# Designing a minibinder for a MYND-type domain-containing protein

The target is a MYND-type domain-containing protein from Agaricomycetidae.

Target sequence: MGKITDAEEQLKKAVSVRMENGPAYDAAVSVENLGQVHEVKGDLEEARRVRLSHPADIMVCGNYDCPGETFDRSQLLACSGCQSAFYCGRACQVKDWRARHKTFCKKRT

Starting binder sequence: QKELSPEERKEFEEKRERKRELRRQLTMLRLLRAALEDKLEEKKKELKKAGKGDKEEIEEIIEELEKLMKEYSEKIKEVKEKLKQ

Folding the sequences together gives this model.
Amino acid sequence: MGKITDAEEQLKKAVSVRMENGPAYDAAVSVENLGQVHEVKGDLEEARRVRLSHPADIMVCGNYDCPGETFDRSQLLACSGCQSAFYCGRACQVKDWRARHKTFCKKRT
Amino acid sequence: QKELSPEERKEFEEKRERKRELRRQLTMLRLLRAALEDKLEEKKKELKKAGKGDKEEIEEIIEELEKLMKEYSEKIKEVKEKLKQ
Repeated sequence: MGKITDAEEQLKKAVSVRMENGPAYDAAVSVENLGQVHEVKGDLEEARRVRLSHPADIMVCGNYDCPGETFDRSQLLACSGCQSAFYCGRACQVKDWRARHKTFCKKRT
Repeated sequence: QKELSPEERKEFEEKRERKRELRRQLTMLRLLRAALEDKLEEKKKELKKAGKGDKEEIEEIIEELEKLMKEYSEKIKEVKEKLKQ
């Protein structure tokens, strides 16, 4: 079945349009959401590539409950295990690890 | 344009934009939940094939996926509620 694939393609198109003409926050949220889809599917390299794809380096934290809105890429910490999920600080990293990311992280050494 | 005040037009557009954002969020949450369901099915198949060293880890992953599915269902409910406002 291609149901997830069809929705993924529509999301990729929405991300492209938003990066060109939309508010930076909406584009960053869409990019993170697409990254999480790839992460759940087990494609951590694609998750990383998508999360880093905003040309202005405007991102959101990978922790759903993060109180901040947008961050520079330089302000974000990457998960040391997979290098594919990004967080505004260790508190958010620990929360997301416990809630979600530990299930999908793939150790690459 | 003479039929709607500037304030009325602004309110209409702001409401439409909020609803578009909420609908996109809902679509993404449903996609993530569907991906979790697919991953759960995959892990159940892996459990059947697993050697003794891997079974405990796979069972833990299955439990976490089920927990996440409940959490995404709750988030979906929250967004649906906001769409009614």

All structures and binding outcomes here are computed, not measured.

## Round 1

Is predicted binding up, down or flat after E17->K and K39->V in the binder's first helix?

Down. E17 sits near the like-charged target D26, while K39 rests against target V40 and K41 and hydrogen-bonds to the latter's backbone. The variant cannot be placed reliably on the target, so its contacts offer no explanation. The starting design remains the current lead.

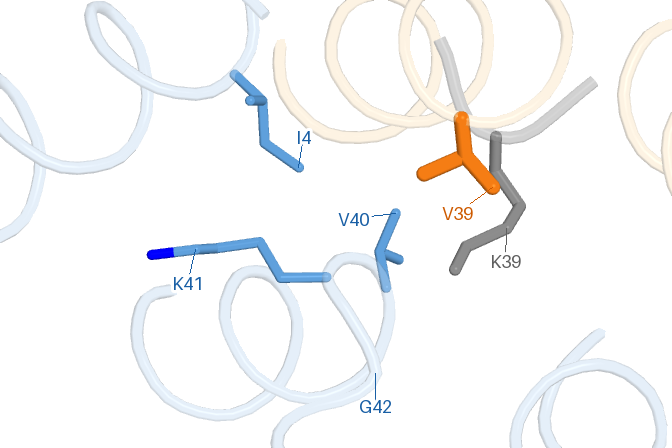
K39->V is shown with the old side chain in gray, the new one in orange, and target I4, V40, K41 and G42 in blue. Here and below, any dashes link polar atoms that lie close in one sampled model; only those that persist from model to model count as bonds in the text.

## Round 2

What are L31->I in the first helix and I61->F in the second likely to do to binding?

They are predicted to enhance it, and both are carried forward. I31 keeps the leucine's contact with target A7 and adds target L11. Where I61 only grazes target T103, F61 lies against both T103 and F104. Fuller hydrophobic packing probably helps, though neither mutation can be credited alone.

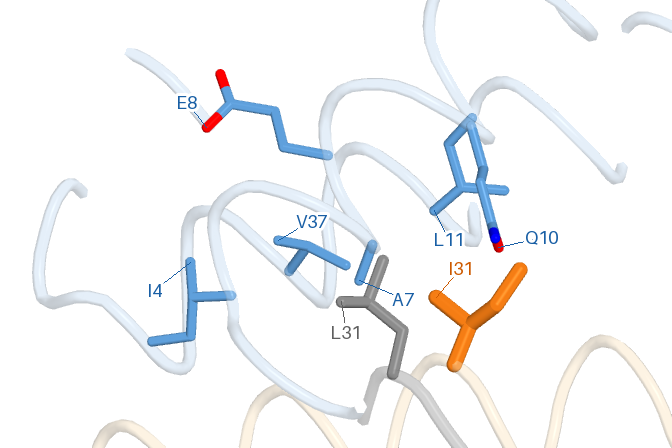
L31->I is shown among target I4, A7, Q10, L11 and V37.

## Round 3

What is the verdict on K39->E with K75->W: tighter, looser or the same?

Much looser, by prediction. In the current lead, K39 meets target V40 and the backbone of target K41, and K75 in the second helix leans on target Y64. The variant has no dependable placement, leaving it unclear whether the reversed charge, the bulky ring or both are responsible.

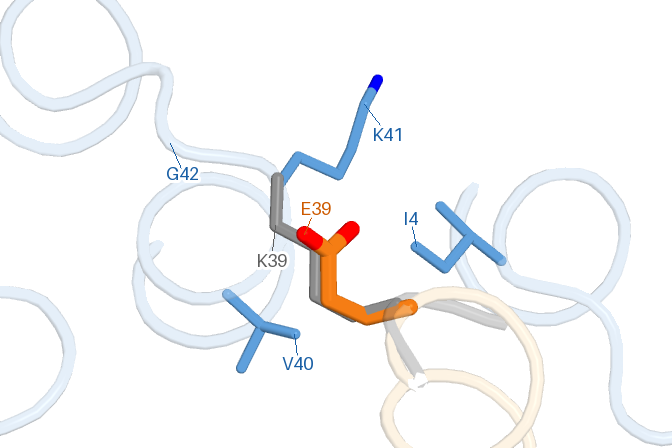
K39->E is overlaid on the earlier design's pose, near target I4, V40 and K41.

## Round 4

Would a variant with I31->V and L32->I be preferred over the current lead?

No, the lead is predicted to bind better. The shorter V31 keeps target A7 but loses target L11. Next door, L32 rests on target Q36, whereas I32 only brushes that residue and target N33. Thinner packing in this part of the first helix is a plausible cause.

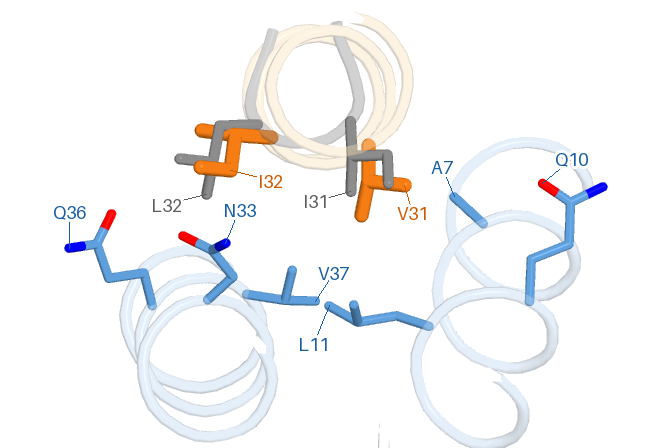
I31->V and L32->I are shown with target A7, L11, N33 and Q36.

## Round 5

Does modelled binding go up, go down or stay flat with R24->H and K75->R?

It goes up, and both mutations join the lead. In the first helix, R24 hardly reaches target D26, but H24 hydrogen-bonds to target R18 and S30 and nestles against that arginine. R75 keeps the lysine's contact with target Y64, and binder E37 gains a salt bridge to target K3. A mostly neutral histidine may suit the target's positive R18 better, though its effect is not isolated.

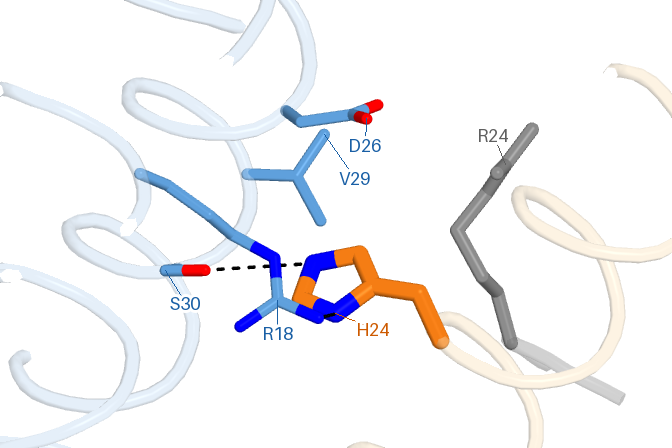
R24->H is shown with target R18, D26, V29 and S30.

## Round 6

How are D38->I in the first helix and V79->F in the second likely to affect binding?

They are expected to diminish it. D38 lies against target K3 and I4 and hydrogen-bonds to their backbone, while I38 retains only packing with I4. F79 adds a glancing touch on target Y64, where valine has no lasting contact. Binder Q25 and E37 also lose their links to target Y64 and K3, so missing polar interactions may be the cost.

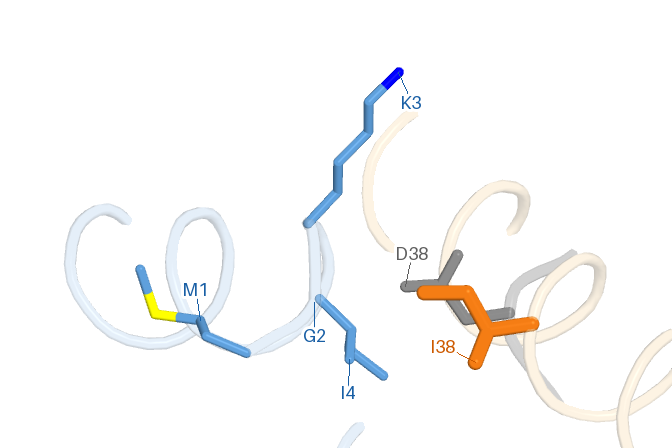
D38->I is shown beside target M1, G2, K3 and I4.

## Round 7

Tighter, looser or the same with A35->G and R75->K?

Predicted binding is far looser. In the lead, A35 lightly touches target I4, V37 and V40, and R75 lies on target Y64. No trustworthy complex emerges for the variant. Glycine may destabilize the first helix, but its effect cannot be separated from the lysine's.

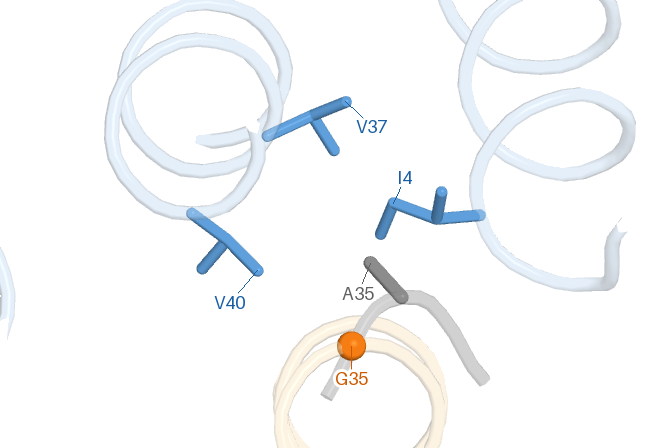
A35->G is shown with target I4, V37 and V40.

## Round 8

Would Q25->W with L36->F, both in the first helix, be a better choice for engaging the target?

No, the lead is computed to bind much better. W25 replaces a hydrogen bond to target Y64 with packing, and F36 meets target V40 and F104 just as leucine does. Binder M28 and L32 lose target L11 and N33, respectively, suggesting that the added bulk disturbs the fit nearby.

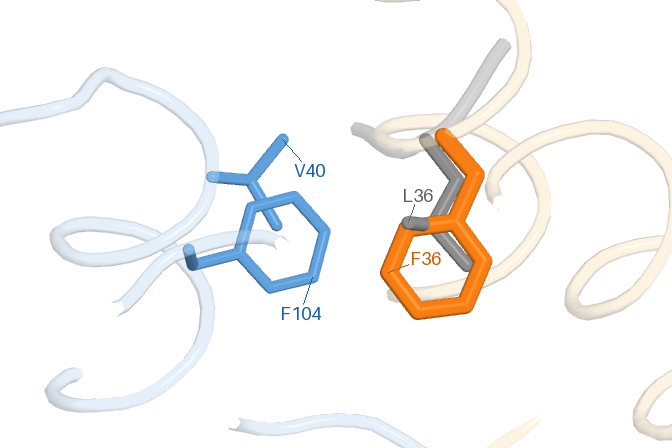
L36->F is shown with target V40 and F104.

## Round 9

Up, down or flat: where is predicted binding after A34->L?

About flat, so the lead keeps alanine. Either side chain at this first-helix position only skims target K3. Binder A35 gains contact with target V40, while binder E37 and D38 let go of target K3, and these changes may offset each other.

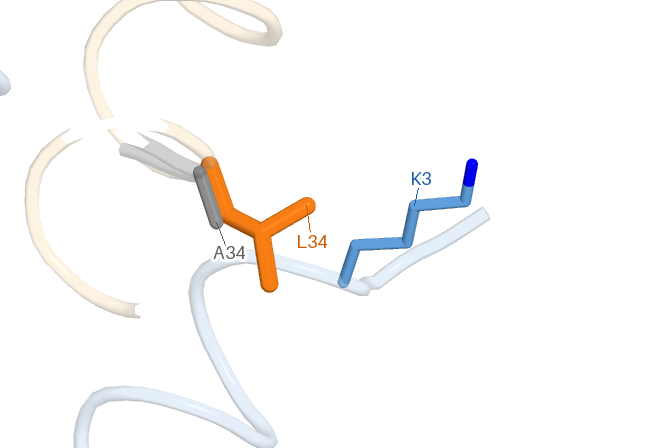
A34->L is shown beside target K3.

## Round 10

What is A35->L likely to do to binding?

Diminish it sharply, according to the prediction. Leucine presses on target I4, V37 and K41, where alanine makes only light contacts. However, binder L32 loses target N33, and binder E37 and D38 lose their polar bonds to target K3. The larger side chain probably props the first helix away from its other partners.

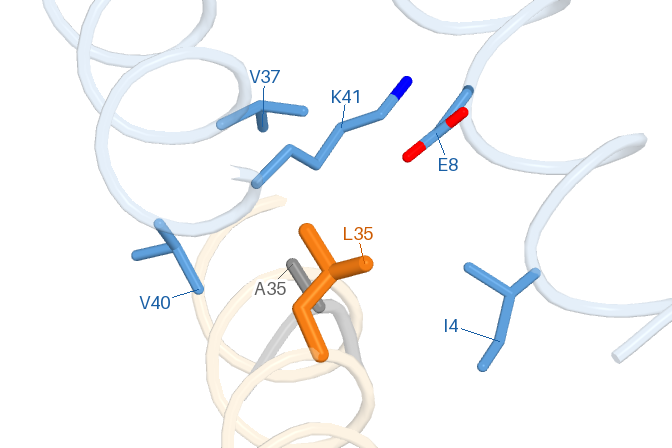
A35->L is shown among target I4, V37, V40 and K41.

## Round 11

Do I31->V and L65->E make binding tighter, looser or no different?

Much looser in the model, and the binder shifts on the target. I31 fits against target A7, Q10 and L11, whereas V31 makes only scattered, faint contacts. In the second helix, E65 trades leucine's packing on target F104 for a hydrogen bond to target T103. Weakening two hydrophobic contacts at once may let the binder slide.

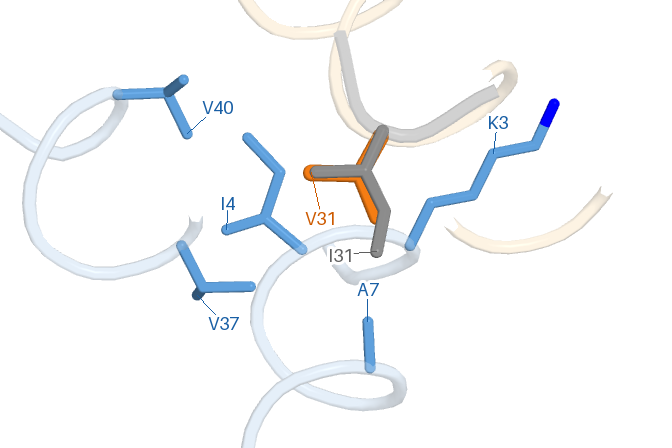
I31->V is shown near target I4, A7, V37 and V40, with the old binder overlaid on the new pose.

## Round 12

Would the variant carrying I31->R and R75->K be preferred to the current lead?

No, its predicted binding is far weaker. R31 gives up target A7, Q10 and L11 and merely grazes target V37, while K75 still reaches target Y64. A long, charged side chain seems ill suited to the largely nonpolar patch facing position 31, although the lysine may contribute.

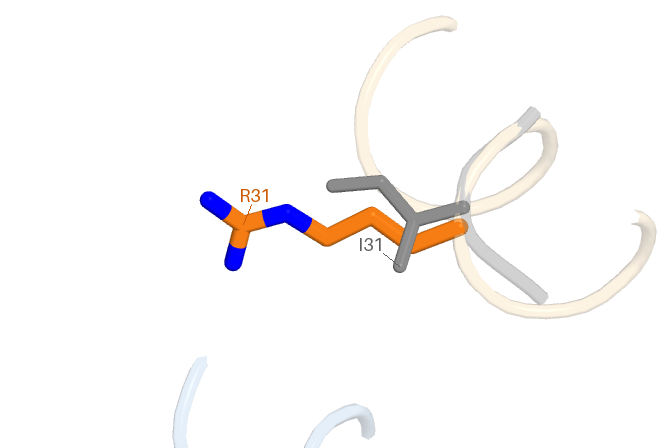
I31->R is shown with the old binder overlaid on the new pose and no target residue near enough to draw.

## Round 13

Is computed binding up, down or flat after L32->V?

Up, and valine is carried forward. L32 contacts target N33, Q36 and V37, while V32 keeps only N33. Further along the first helix, binder H24 gains packing with target D26 and V29 and a hydrogen bond to the D26 backbone. The smaller residue may let the helix settle more snugly.

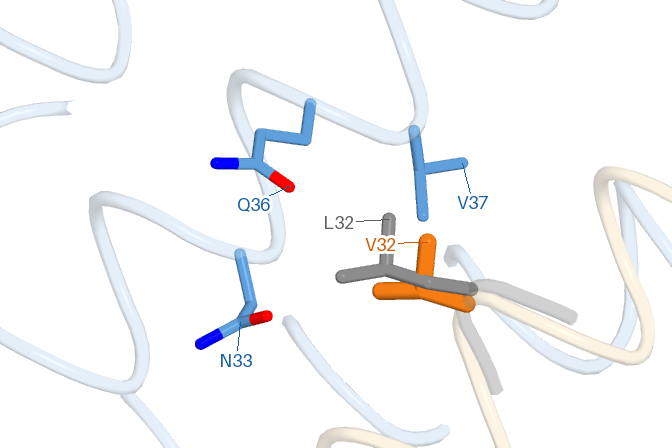
L32->V is shown with target N33, Q36 and V37.

## Round 14

What effect is Y72->M, in the second helix, likely to have on binding?

A large loss is predicted. Y72 hydrogen-bonds to target Q36, and the methionine variant finds no convincing position on the target. The tyrosine's hydroxyl, its rigid ring or both may help hold the binder in place.

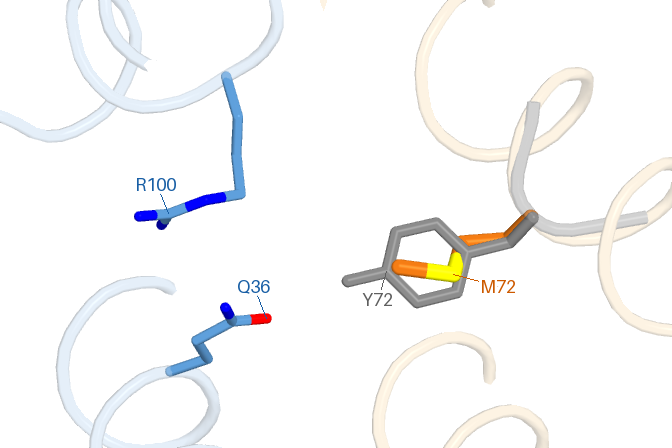
Y72->M is shown with target Q36 and R100.

## Round 15

What is the verdict on K39->V alone: tighter, looser or the same?

Far looser, in the prediction. K39 lies against target V40, but V39 scarcely reaches target I4 and V40. Binder H24 also loses two of its hydrogen bonds. Lysine's reach, perhaps with its charge, appears to matter, which fits the paired valine and glutamate mutations of rounds 1 and 3.

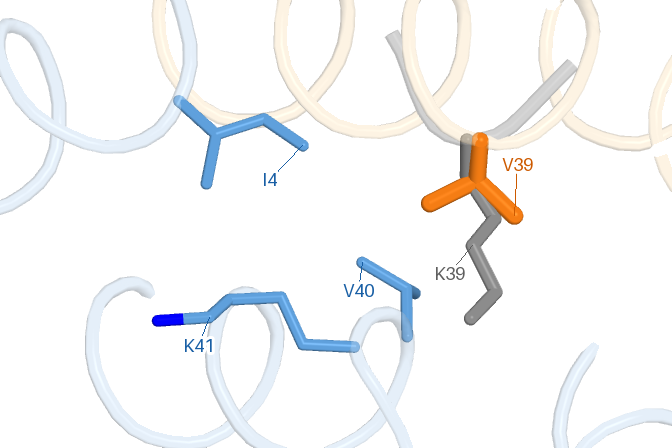
K39->V is shown with target I4, V40 and K41.

## Round 16

Does E21->K in the first helix send predicted binding up or down, or leave it flat?

Roughly flat, so it is not kept. E21 has no consistent partner, while K21 hydrogen-bonds to the backbone of target P67. Binder R20 and H24 pick up target Y25, but H24 loses target R18, so gains and losses may cancel.

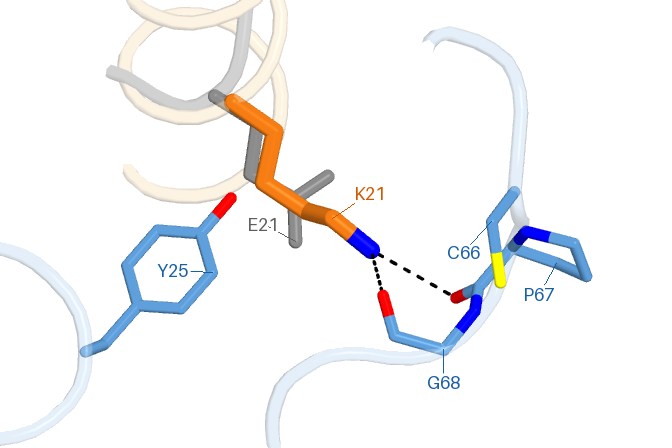
E21->K is shown near target Y25, C66, P67 and G68, with the old binder overlaid on the new pose.

## Round 17

Would H24->D be favored over the current lead?

No, the lead is expected to bind better. D24 forms a salt bridge with target R18, but gives up histidine's hydrogen bond to target S30 and its packing on target V29. It also brings negative charge close to target D26. A neutral polar ring seems to suit this patch of mixed charge better.

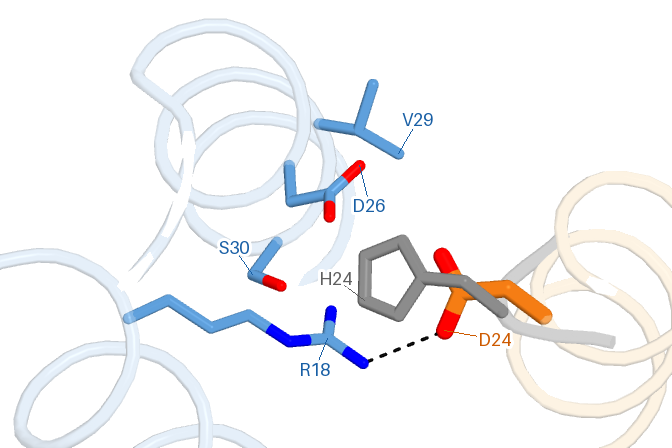
H24->D is shown with target R18, D26, V29 and S30.

## Round 18

What are L36->A and F61->I likely to do to binding?

They are predicted to diminish it greatly. In the lead, L36 covers target V40, and F61 covers target T103 and F104. The variant cannot be positioned with confidence. Removing hydrophobic bulk from both helices is a possible cause, with each mutation's share unknown.

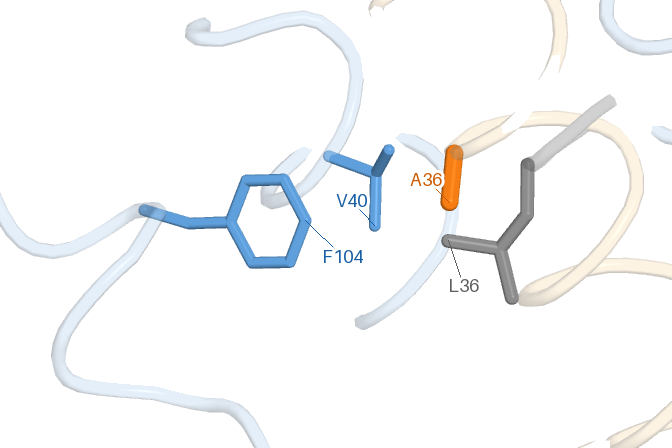
L36->A is shown with target V40 and F104.

## Round 19

Is binding tighter, looser or the same after D38->Y?

Modelled binding is much looser. Y38 still rests on target I4, but lacks aspartate's hydrogen bond to that backbone and its contact with target K3. As with isoleucine in round 6, the result suggests that a small hydrogen-bond acceptor suits the start of this target helix.

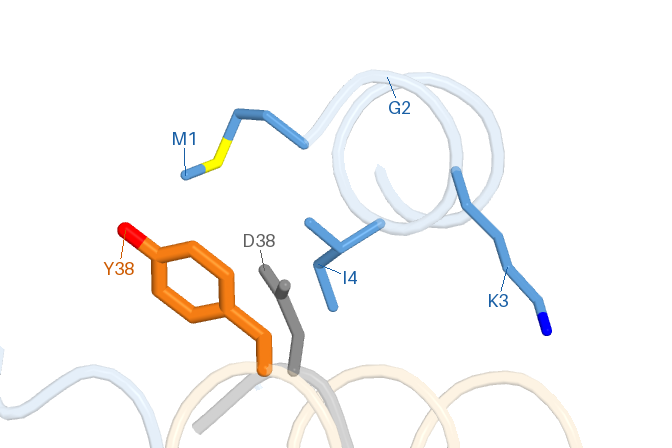
D38->Y is shown beside target M1, G2, K3 and I4.

## The final design

The best design is the lead from round 13, carrying R24->H, L31->I, L32->V, I61->F and K75->R. It is predicted to bind far better than the start, and its interface is modelled with confidence.

Final binder sequence: QKELSPEERKEFEEKRERKRELRHQLTMLRIVRAALEDKLEEKKKELKKAGKGDKEEIEEFIEELEKLMKEYSERIKEVKEKLKQ

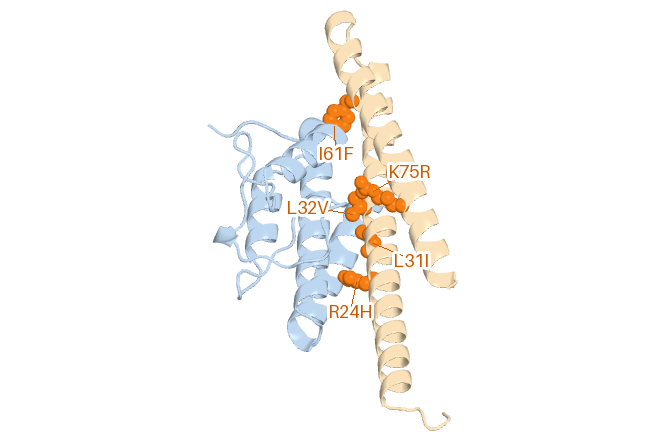
The final complex shows the target in pale blue and the binder in pale orange, with side chains that differ from the start as orange spheres.

## What does this target want from a binder?

Along the binder's first helix, the predictions favor closely sized nonpolar residues. M28 and I31 cover target L11, V32 meets target N33, a small A35 fits against target I4 and V37, and L36 rests on target V40. Polar residues flank this strip: H24 bonds to target R18 and S30, E37 pairs with target K3, D38 bonds to the target I4 backbone, and a long K39 reaches target V40.

On the second helix, they favor hydrophobic F61, L65 and L68 around target F104, Y72 bonding to target Q36, and R75 against target Y64. Single mutations support the choices at binder positions 24, 32, 35, 38, 39 and 72, while the rest rely on paired mutations or contacts alone.

The predictions argue against aspartate at 24, bulk at 35, replacing D38 with a large or nonpolar residue, valine at 39 and methionine at 72. Less directly, they discourage shrinking 31, 36 or 61 and putting charge at 31 or 65. They favor side chains that let the whole helix fit, even when a larger one would touch more of the target.